Biochemist: The binder, an antibody Fv, covers a mostly helical surface and a short loop on a DUF86 domain-containing protein from an unclassified Microbacterium.

Target: MTRAPRDRLLDMLASCDAIADHINRDDTDEGILFDALRMRLLEIGEAAKDLPTGLTDTEPEIPWSMIIRTRDRLAHHYFDTTHAIVFEAAHHEVPVLAQAVHRMLAVLDEA

Starting Fv: VH: EVQLVESGGGLVQPGGSLRLSCAASGFSLGLREIHWVRQATGKGLEWVSGISLGRPFSYPDSVKGRFTISRENAKNSLYLQMNSLRAGDTAVYYCARPMFMASSFLYTASVWGQGTTVTVSS VL: DIQMTQSPSTLSASVGDRVTITCRASQSISSHLAWYQQKPGKAPKLLIYKASTLYSGVPSRFSGSGSGTEFTLTISSLQPDDFATYYCKQLVSPNTFGQGTKVEIK

Folding the sequences together gives this model.
Amino acid sequence: MTRAPRDRLLDMLASCDAIADHINRDDTDEGILFDALRMRLLEIGEAAKDLPTGLTDTEPEIPWSMIIRTRDRLAHHYFDTTHAIVFEAAHHEVPVLAQAVHRMLAVLDEA
Amino acid sequence: EVQLVESGGGLVQPGGSLRLSCAASGFSLGLREIHWVRQATGKGLEWVSGISLGRPFSYPDSVKGRFTISRENAKNSLYLQMNSLRAGDTAVYYCARPMFMASSFLYTASVWGQGTTVTVSS
Amino acid sequence: DIQMTQSPSTLSASVGDRVTITCRASQSISSHLAWYQQKPGKAPKLLIYKASTLYSGVPSRFSGSGSGTEFTLTISSLQPDDFATYYCKQLVSPNTFGQGTKVEIK
Repeated sequence: MTRAPRDRLLDMLASCDAIADHINRDDTDEGILFDALRMRLLEIGEAAKDLPTGLTDTEPEIPWSMIIRTRDRLAHHYFDTTHAIVFEAAHHEVPVLAQAVHRMLAVLDEA
Repeated sequence: EVQLVESGGGLVQPGGSLRLSCAASGFSLGLREIHWVRQATGKGLEWVSGISLGRPFSYPDSVKGRFTISRENAKNSLYLQMNSLRAGDTAVYYCARPMFMASSFLYTASVWGQGTTVTVSS
Repeated sequence: DIQMTQSPSTLSASVGDRVTITCRASQSISSHLAWYQQKPGKAPKLLIYKASTLYSGVPSRFSGSGSGTEFTLTISSLQPDDFATYYCKQLVSPNTFGQGTKVEIK
């Protein structure tokens, strides 16, 4: 049984919030930070996999296919490449996605 | 302890150049977004430039083409190269680190340096 | 660009007073607003973000409210340490602060 779309959006926001918490900690080892951010990005990708097309189409500027394929995006790369992808996504892609998810939640709550 | 310390301010003639430095301690500057903000005497705060993971944000028209932000990760330091200085650039310059906000844009500065004063006068 | 307008520009108050400062955005910014405190010769300090969330270490007498275009900073019982200039800043795009509200001793 699949989770409802609203619950999947909430899962995505919880992972986005965890990313912010990780980044805001000043004394975290960079390797530990990398591992934590990587895990949260994988969680976001998993939560996005079963979102209805009607919902993701309300946010067409979000690269949903790339987000859904986060496991492939982060797997099978050399460490330095994966490290750059994880930090870039966490810092620059996650805030944009979180805003889109808030708008999508508002759409669902109005329906 | 997390700190930002600015330096490099001074008196300069119009048309001159200065390079400001911001030294960070207690965190890795290369892993965080950092900004320059200035404040003229008796005036409000004005955003000047910012950088995230080596990518500068677009500059405001007031400094575009004259100021360049950069960083040196080995020294955990941020720089602002200021060229073609004008009287209107006279201000205290702060470097500032925002809180990272997953559900908002990244401009909630929570750590500030003490500032360095730039005076542009003949 | 989103313009931020604060009122009042200057406010005279006594210790113990309830102080209210407002900030209006030229277009909706949802809850993406922060409040800062600045004393002369010192760097600004973050008080509140997301319109109403108190930053760590900020006394509970400070509170924020509002959404959309209208926002309020309230100090429930003014203390001597609270005489300062207060700024709002919108978080939707960079570069836009309010012009400030100076809170002075009456």

Structural biologist: The structures are computed, so every effect on binding is a prediction, not a measurement. Numbering is sequential along each chain. H: and L: mark heavy and light chain residues; target residues have no prefix.

Biochemist: The first trial changes H:phenylalanine 100 to leucine, H:serine 103 to isoleucine and H:phenylalanine 105 to tyrosine. H:Phe100 rests on Ala20, Ile23, His91 and Pro95, H:Ser103 grazes Ala98, Gln99 and His102, and H:Phe105 meets Gln99. Would binding stay the same?

Structural biologist: No, predicted binding drops sharply, with no reliable pose. Reshaping three CDR-H3 positions together may disturb the loop's fit.

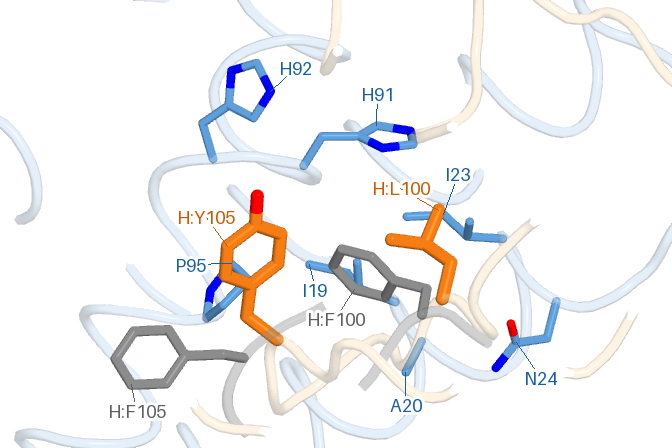
H:Leu100 and H:Tyr105 overlaid on the incumbent's pose near Ile23, His91 and Pro95, with old side chains gray, new ones orange and target residues blue. Throughout, dashed lines are the polar contacts of just the one model drawn; the text follows the consensus of the predictions, so the two can differ.

Biochemist: Take H:leucine 31 to histidine, H:arginine 32 to lysine and H:phenylalanine 105 to tyrosine. H:Leu31 lies against Glu30 and Phe87; H:Arg32 hydrogen-bonds to Ile23 and Asn24 and pairs with Asp26. Is affinity lost?

Structural biologist: Yes, the predicted loss is large, and placement is uncertain. Polar histidine may suit Phe87 less than leucine does.

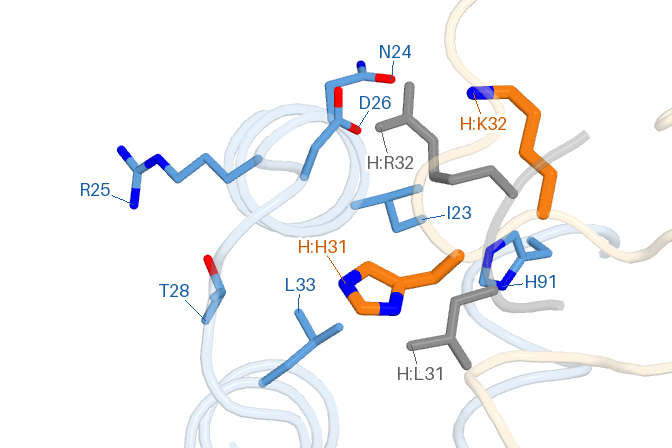
H:His31 and H:Lys32 near Ile23, Asp26 and His91.

Biochemist: Should I prioritize H:glycine 30 to lysine, H:phenylalanine 100 to leucine and L:histidine 32 to tyrosine? H:Gly30 has no stable contact, and L:His32 only brushes Gln99.

Structural biologist: No, modelled binding falls steeply. Without a trustworthy pose, contacts cannot explain why.

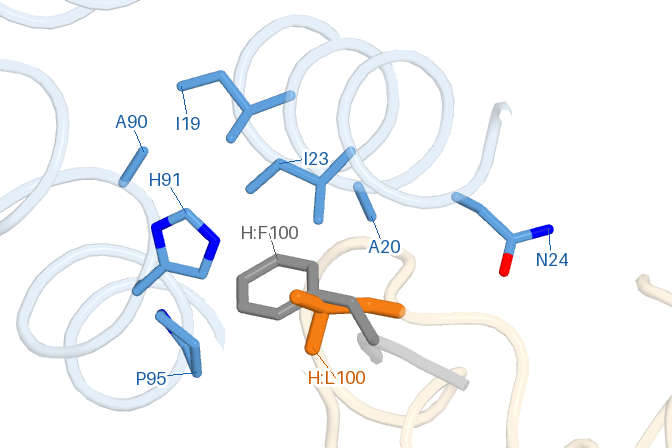
H:Leu100 near Ala20, Ile23 and Pro95.

Biochemist: Try H:arginine 32 to tyrosine, H:leucine 53 to serine and H:leucine 106 to tryptophan. H:Leu53 sits against Phe87, Glu88, His91 and His92; H:Leu106 has no regular partner. Stronger or weaker?

Structural biologist: Much weaker, by prediction, with no settled pose. Tyrosine cannot supply a charge for Asp26, and serine probably leaves Phe87 poorly covered.

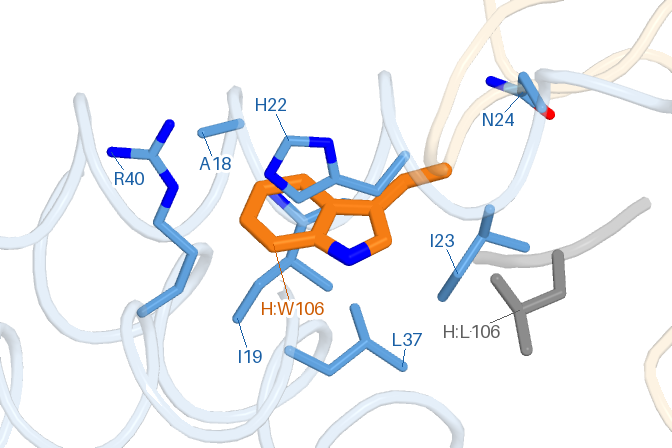
H:Trp106 overlaid on the incumbent's pose near Ile19, His22 and Ile23.

Biochemist: Consider H:phenylalanine 27 to valine, H:leucine 31 to glycine and H:arginine 97 to proline. H:Phe27 skims Asp26, while H:Arg97 forms a salt bridge with it. Is binding raised, lowered or preserved?

Structural biologist: Greatly lowered in the prediction, and the pose is unresolved. Removing both a salt bridge and leucine's packing is a plausible cause.

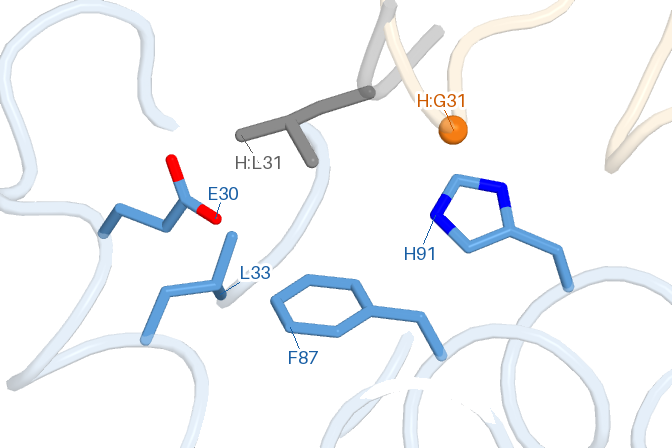
H:Gly31 overlaid on the incumbent's pose near Glu30 and Phe87.

Biochemist: Would binding hold with H:leucine 53 to glycine, H:phenylalanine 100 to leucine and L:histidine 32 to tyrosine? The old residues reach Phe87, Pro95 and, faintly, Gln99, respectively.

Structural biologist: No, it is expected to fall heavily, with no dependable pose. Glycine has no side chain to lay against Phe87 and His91, which may contribute.

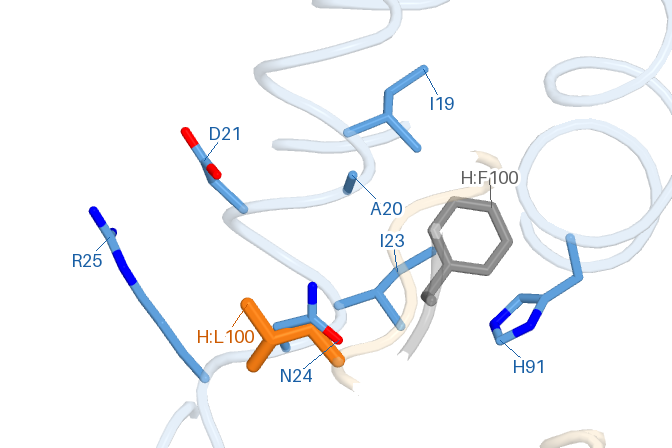
H:Leu100 overlaid on the incumbent's pose near Ala20, Ile23 and Asn24.

Biochemist: Now H:serine 52 to isoleucine, H:phenylalanine 100 to tyrosine and H:alanine 102 to lysine. H:Ser52 hydrogen-bonds to His92, and H:Ala102 touches Cys16. Does this variant lose affinity?

Structural biologist: Yes, a great deal of predicted affinity, and its placement is unclear. Isoleucine lacks serine's hydroxyl, and the larger, polar residues may fit their largely nonpolar surroundings badly.

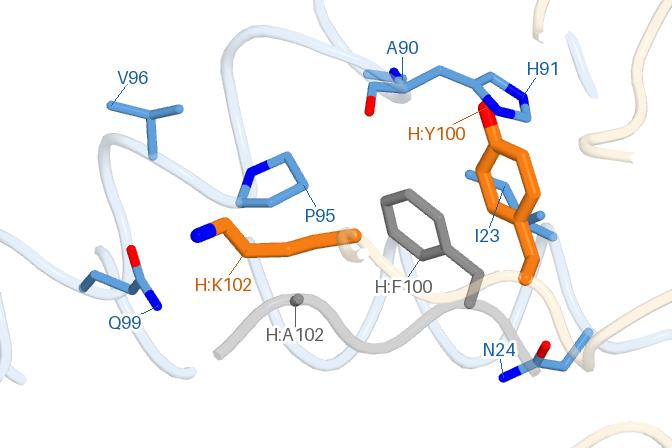
H:Tyr100 and H:Lys102 overlaid on the incumbent's pose near Ile23, Pro95 and Gln99.

Biochemist: Is H:arginine 32 to methionine, H:phenylalanine 105 to serine and L:histidine 32 to leucine worth prioritizing? The first engages Asp26; the others border Gln99.

Structural biologist: No, computed binding is far poorer, without a credible pose. Methionine is long but uncharged, so it presumably forfeits arginine's polar network.

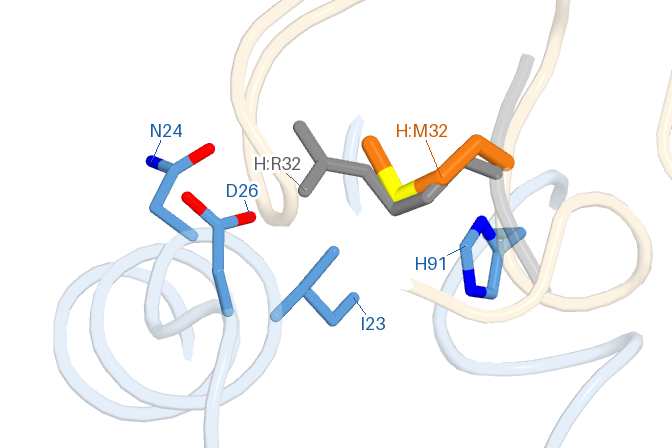
H:Met32 overlaid on the incumbent's pose near Ile23, Asn24 and Asp26.

Biochemist: Take H:serine 58 to glutamine, at a position without lasting contact, plus H:phenylalanine 100 to leucine and L:histidine 32 to tyrosine. Do they strengthen or weaken the complex?

Structural biologist: They weaken the modelled complex severely, leaving no clear pose. The last two edits have now fared badly together with different partners, but neither is isolated.

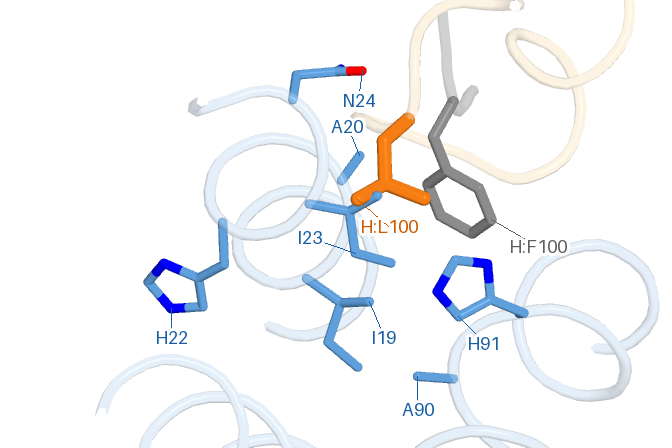
H:Leu100 overlaid on the incumbent's pose near Ala20, Ile23 and His91.

Biochemist: Consider H:glycine 30 to lysine, H:phenylalanine 105 to tyrosine and H:serine 110 to threonine. Only H:Phe105 has a steady partner, Gln99. What happens to binding?

Structural biologist: It is predicted to rise, and all three edits enter the incumbent. H:Lys30 forms a salt bridge with Glu30, H:Tyr105 settles against Pro95 and Val96, and H:Thr110 makes no steady contact. H:Arg55 loses its hydrogen bond to His92. The new charge pair and packing probably outweigh that, though I cannot divide the credit.

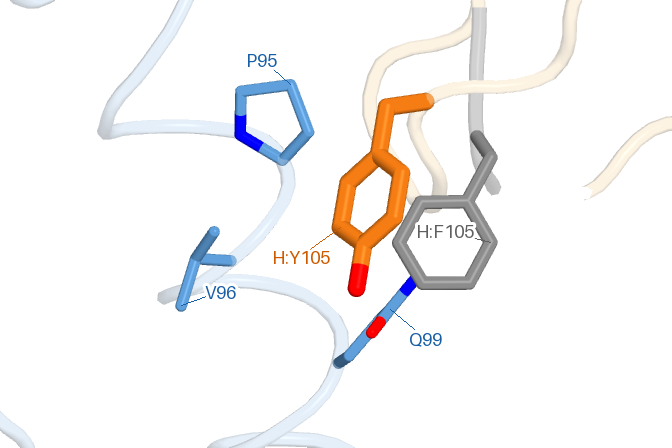
H:Tyr105 near Pro95, Val96 and Gln99.

Biochemist: Would binding be unchanged by H:arginine 32 to lysine, H:methionine 99 to glutamate and H:phenylalanine 100 to leucine? H:Arg32 holds Ile23, Asn24 and Asp26, H:Met99 grazes Asn24, and H:Phe100 spans Ala20, Ile23, His91 and Pro95.

Structural biologist: No, predicted binding increases greatly, making this the incumbent. H:Lys32 keeps the Asp26 salt bridge and hydrogen-bonds to the backbone of Ile23, Asn24 and Arg25, whose carbonyls suit an ammonium group. H:Glu99 lies against Asn24. H:Leu100 retains Ala20, Pro95 and a backbone bond to Asn24, while H:Tyr105 gains Cys16, Ala98 and a hydrogen bond to Asp17. CDR-H3 may be seated better. H:Lys32 and H:Leu100 both appeared in poor variants, so context seems to matter.

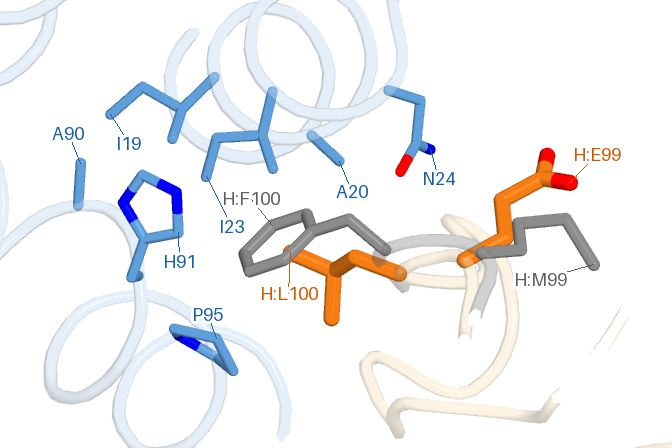
H:Leu100 and H:Glu99 near Ala20, Asn24 and Pro95.

Biochemist: Try H:serine 52 to asparagine, H:proline 98 to alanine and L:histidine 32 to tyrosine. H:Ser52 bonds to His92, H:Pro98 has no consistent contact, and L:His32 skims Gln99. Is affinity lost?

Structural biologist: Yes, predicted affinity falls, so the incumbent stays. H:Asn52 touches His92 without the hydrogen bond, H:Ala98 still has no partner, and L:Tyr32 only skims Gln99. Hydrogen bonds appear from H:Ser104's backbone to Gln99 and from H:Tyr107 to His91, but perhaps cannot offset losing serine's bond and proline's rigidity.

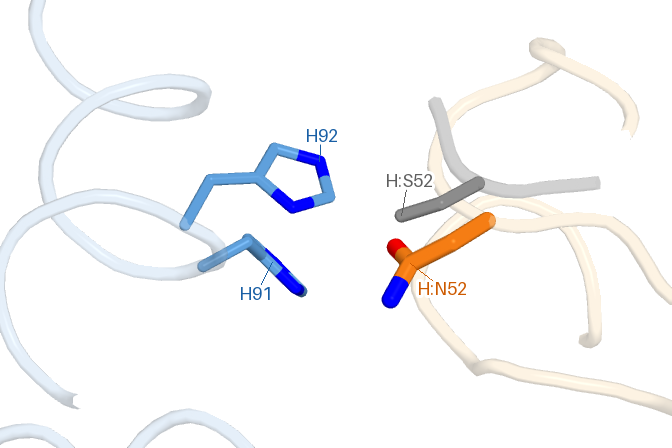
H:Asn52 near His91 and His92.

Biochemist: Should I prioritize H:serine 52 to arginine, H:leucine 100 to tyrosine and H:tyrosine 105 to arginine? H:Ser52 meets His92, H:Leu100 covers Ala20 and Pro95, and H:Tyr105 contacts Cys16, Asp17, Pro95, Ala98, Gln99 and His102.

Structural biologist: No, expected binding plunges, and no pose is convincing. Arginine may crowd His92 and poorly replace the ring at H:105.

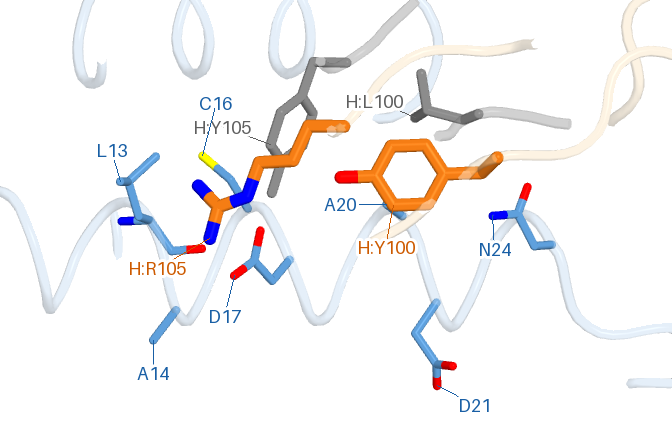
H:Arg105 and H:Tyr100 overlaid on the incumbent's pose near Cys16, Asp17 and Ala20.

Biochemist: Take H:serine 52 to glutamine, H:leucine 53 to asparagine and H:leucine 106 to tryptophan. Beside serine's His92 bond, H:Leu53 covers Phe87, Glu88 and His91; H:Leu106 brushes Gln99. Stronger or weaker?

Structural biologist: Far weaker in the model, with uncertain placement. Asparagine is near leucine's size, hinting that nonpolar character matters here, though the other edits confound that.

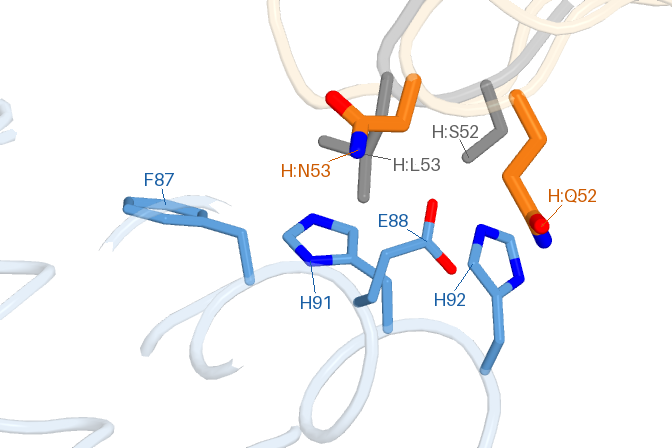
H:Asn53 and H:Gln52 overlaid on the incumbent's pose near Phe87, Glu88 and His92.

Biochemist: Consider H:serine 52 to glutamine, H:arginine 55 to isoleucine and H:leucine 100 to serine. These residues hold His92, Glu88 and the Ala20–Pro95 patch, respectively. Does binding rise, fall or hold?

Structural biologist: Predicted binding falls sharply, with no firm pose. Isoleucine cannot form the Glu88 salt bridge, and serine is probably too small and polar for the patch.

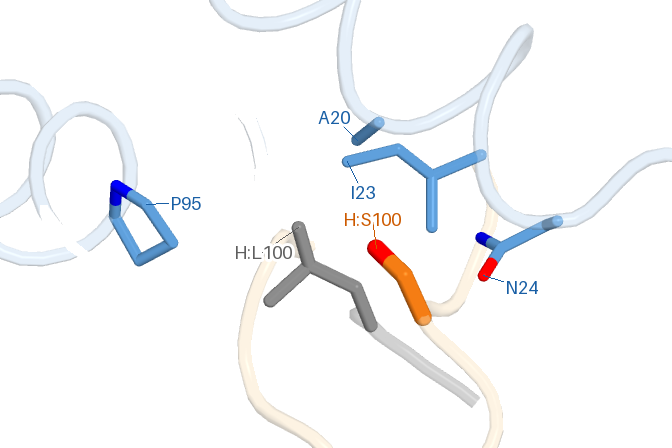
H:Ser100 overlaid on the incumbent's pose near Ala20, Ile23 and Pro95.

Biochemist: Which design is best overall?

Structural biologist: The incumbent carrying H:Lys30, H:Lys32, H:Glu99, H:Leu100, H:Tyr105 and H:Thr110. It is predicted to bind far better than the start, with moderate confidence in its interface.

Final Fv: VH: EVQLVESGGGLVQPGGSLRLSCAASGFSLKLKEIHWVRQATGKGLEWVSGISLGRPFSYPDSVKGRFTISRENAKNSLYLQMNSLRAGDTAVYYCARPELMASSYLYTATVWGQGTTVTVSS VL: DIQMTQSPSTLSASVGDRVTITCRASQSISSHLAWYQQKPGKAPKLLIYKASTLYSGVPSRFSGSGSGTEFTLTISSLQPDDFATYYCKQLVSPNTFGQGTKVEIK

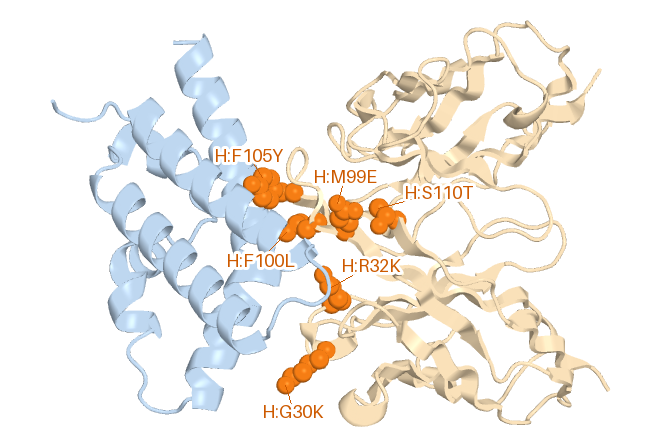
The final complex, with the target pale blue, the binder pale orange and the changed side chains as orange spheres.

Biochemist: What does this target want from a binder?

Structural biologist: The predictions favor a heavy-chain interface with positive charges facing the target's acids: H:Lys30 at Glu30, H:Lys32 and H:Arg97 at Asp26, and H:Arg55 at Glu88. They favor leucines at H:31 and H:53 against Phe87, a small hydroxyl at H:52 for His92, and nonpolar packing at H:100 over Ala20 and Pro95. Alongside, H:Glu99 meets Asn24, and H:Tyr105 combines ring packing with a hydrogen bond to Asp17.

They disfavor removing those charges, enlarging H:Ser52, putting tiny or polar residues in place of those leucines, and replacing L:His32. Every edit came with others, so these preferences remain inferences from combinations.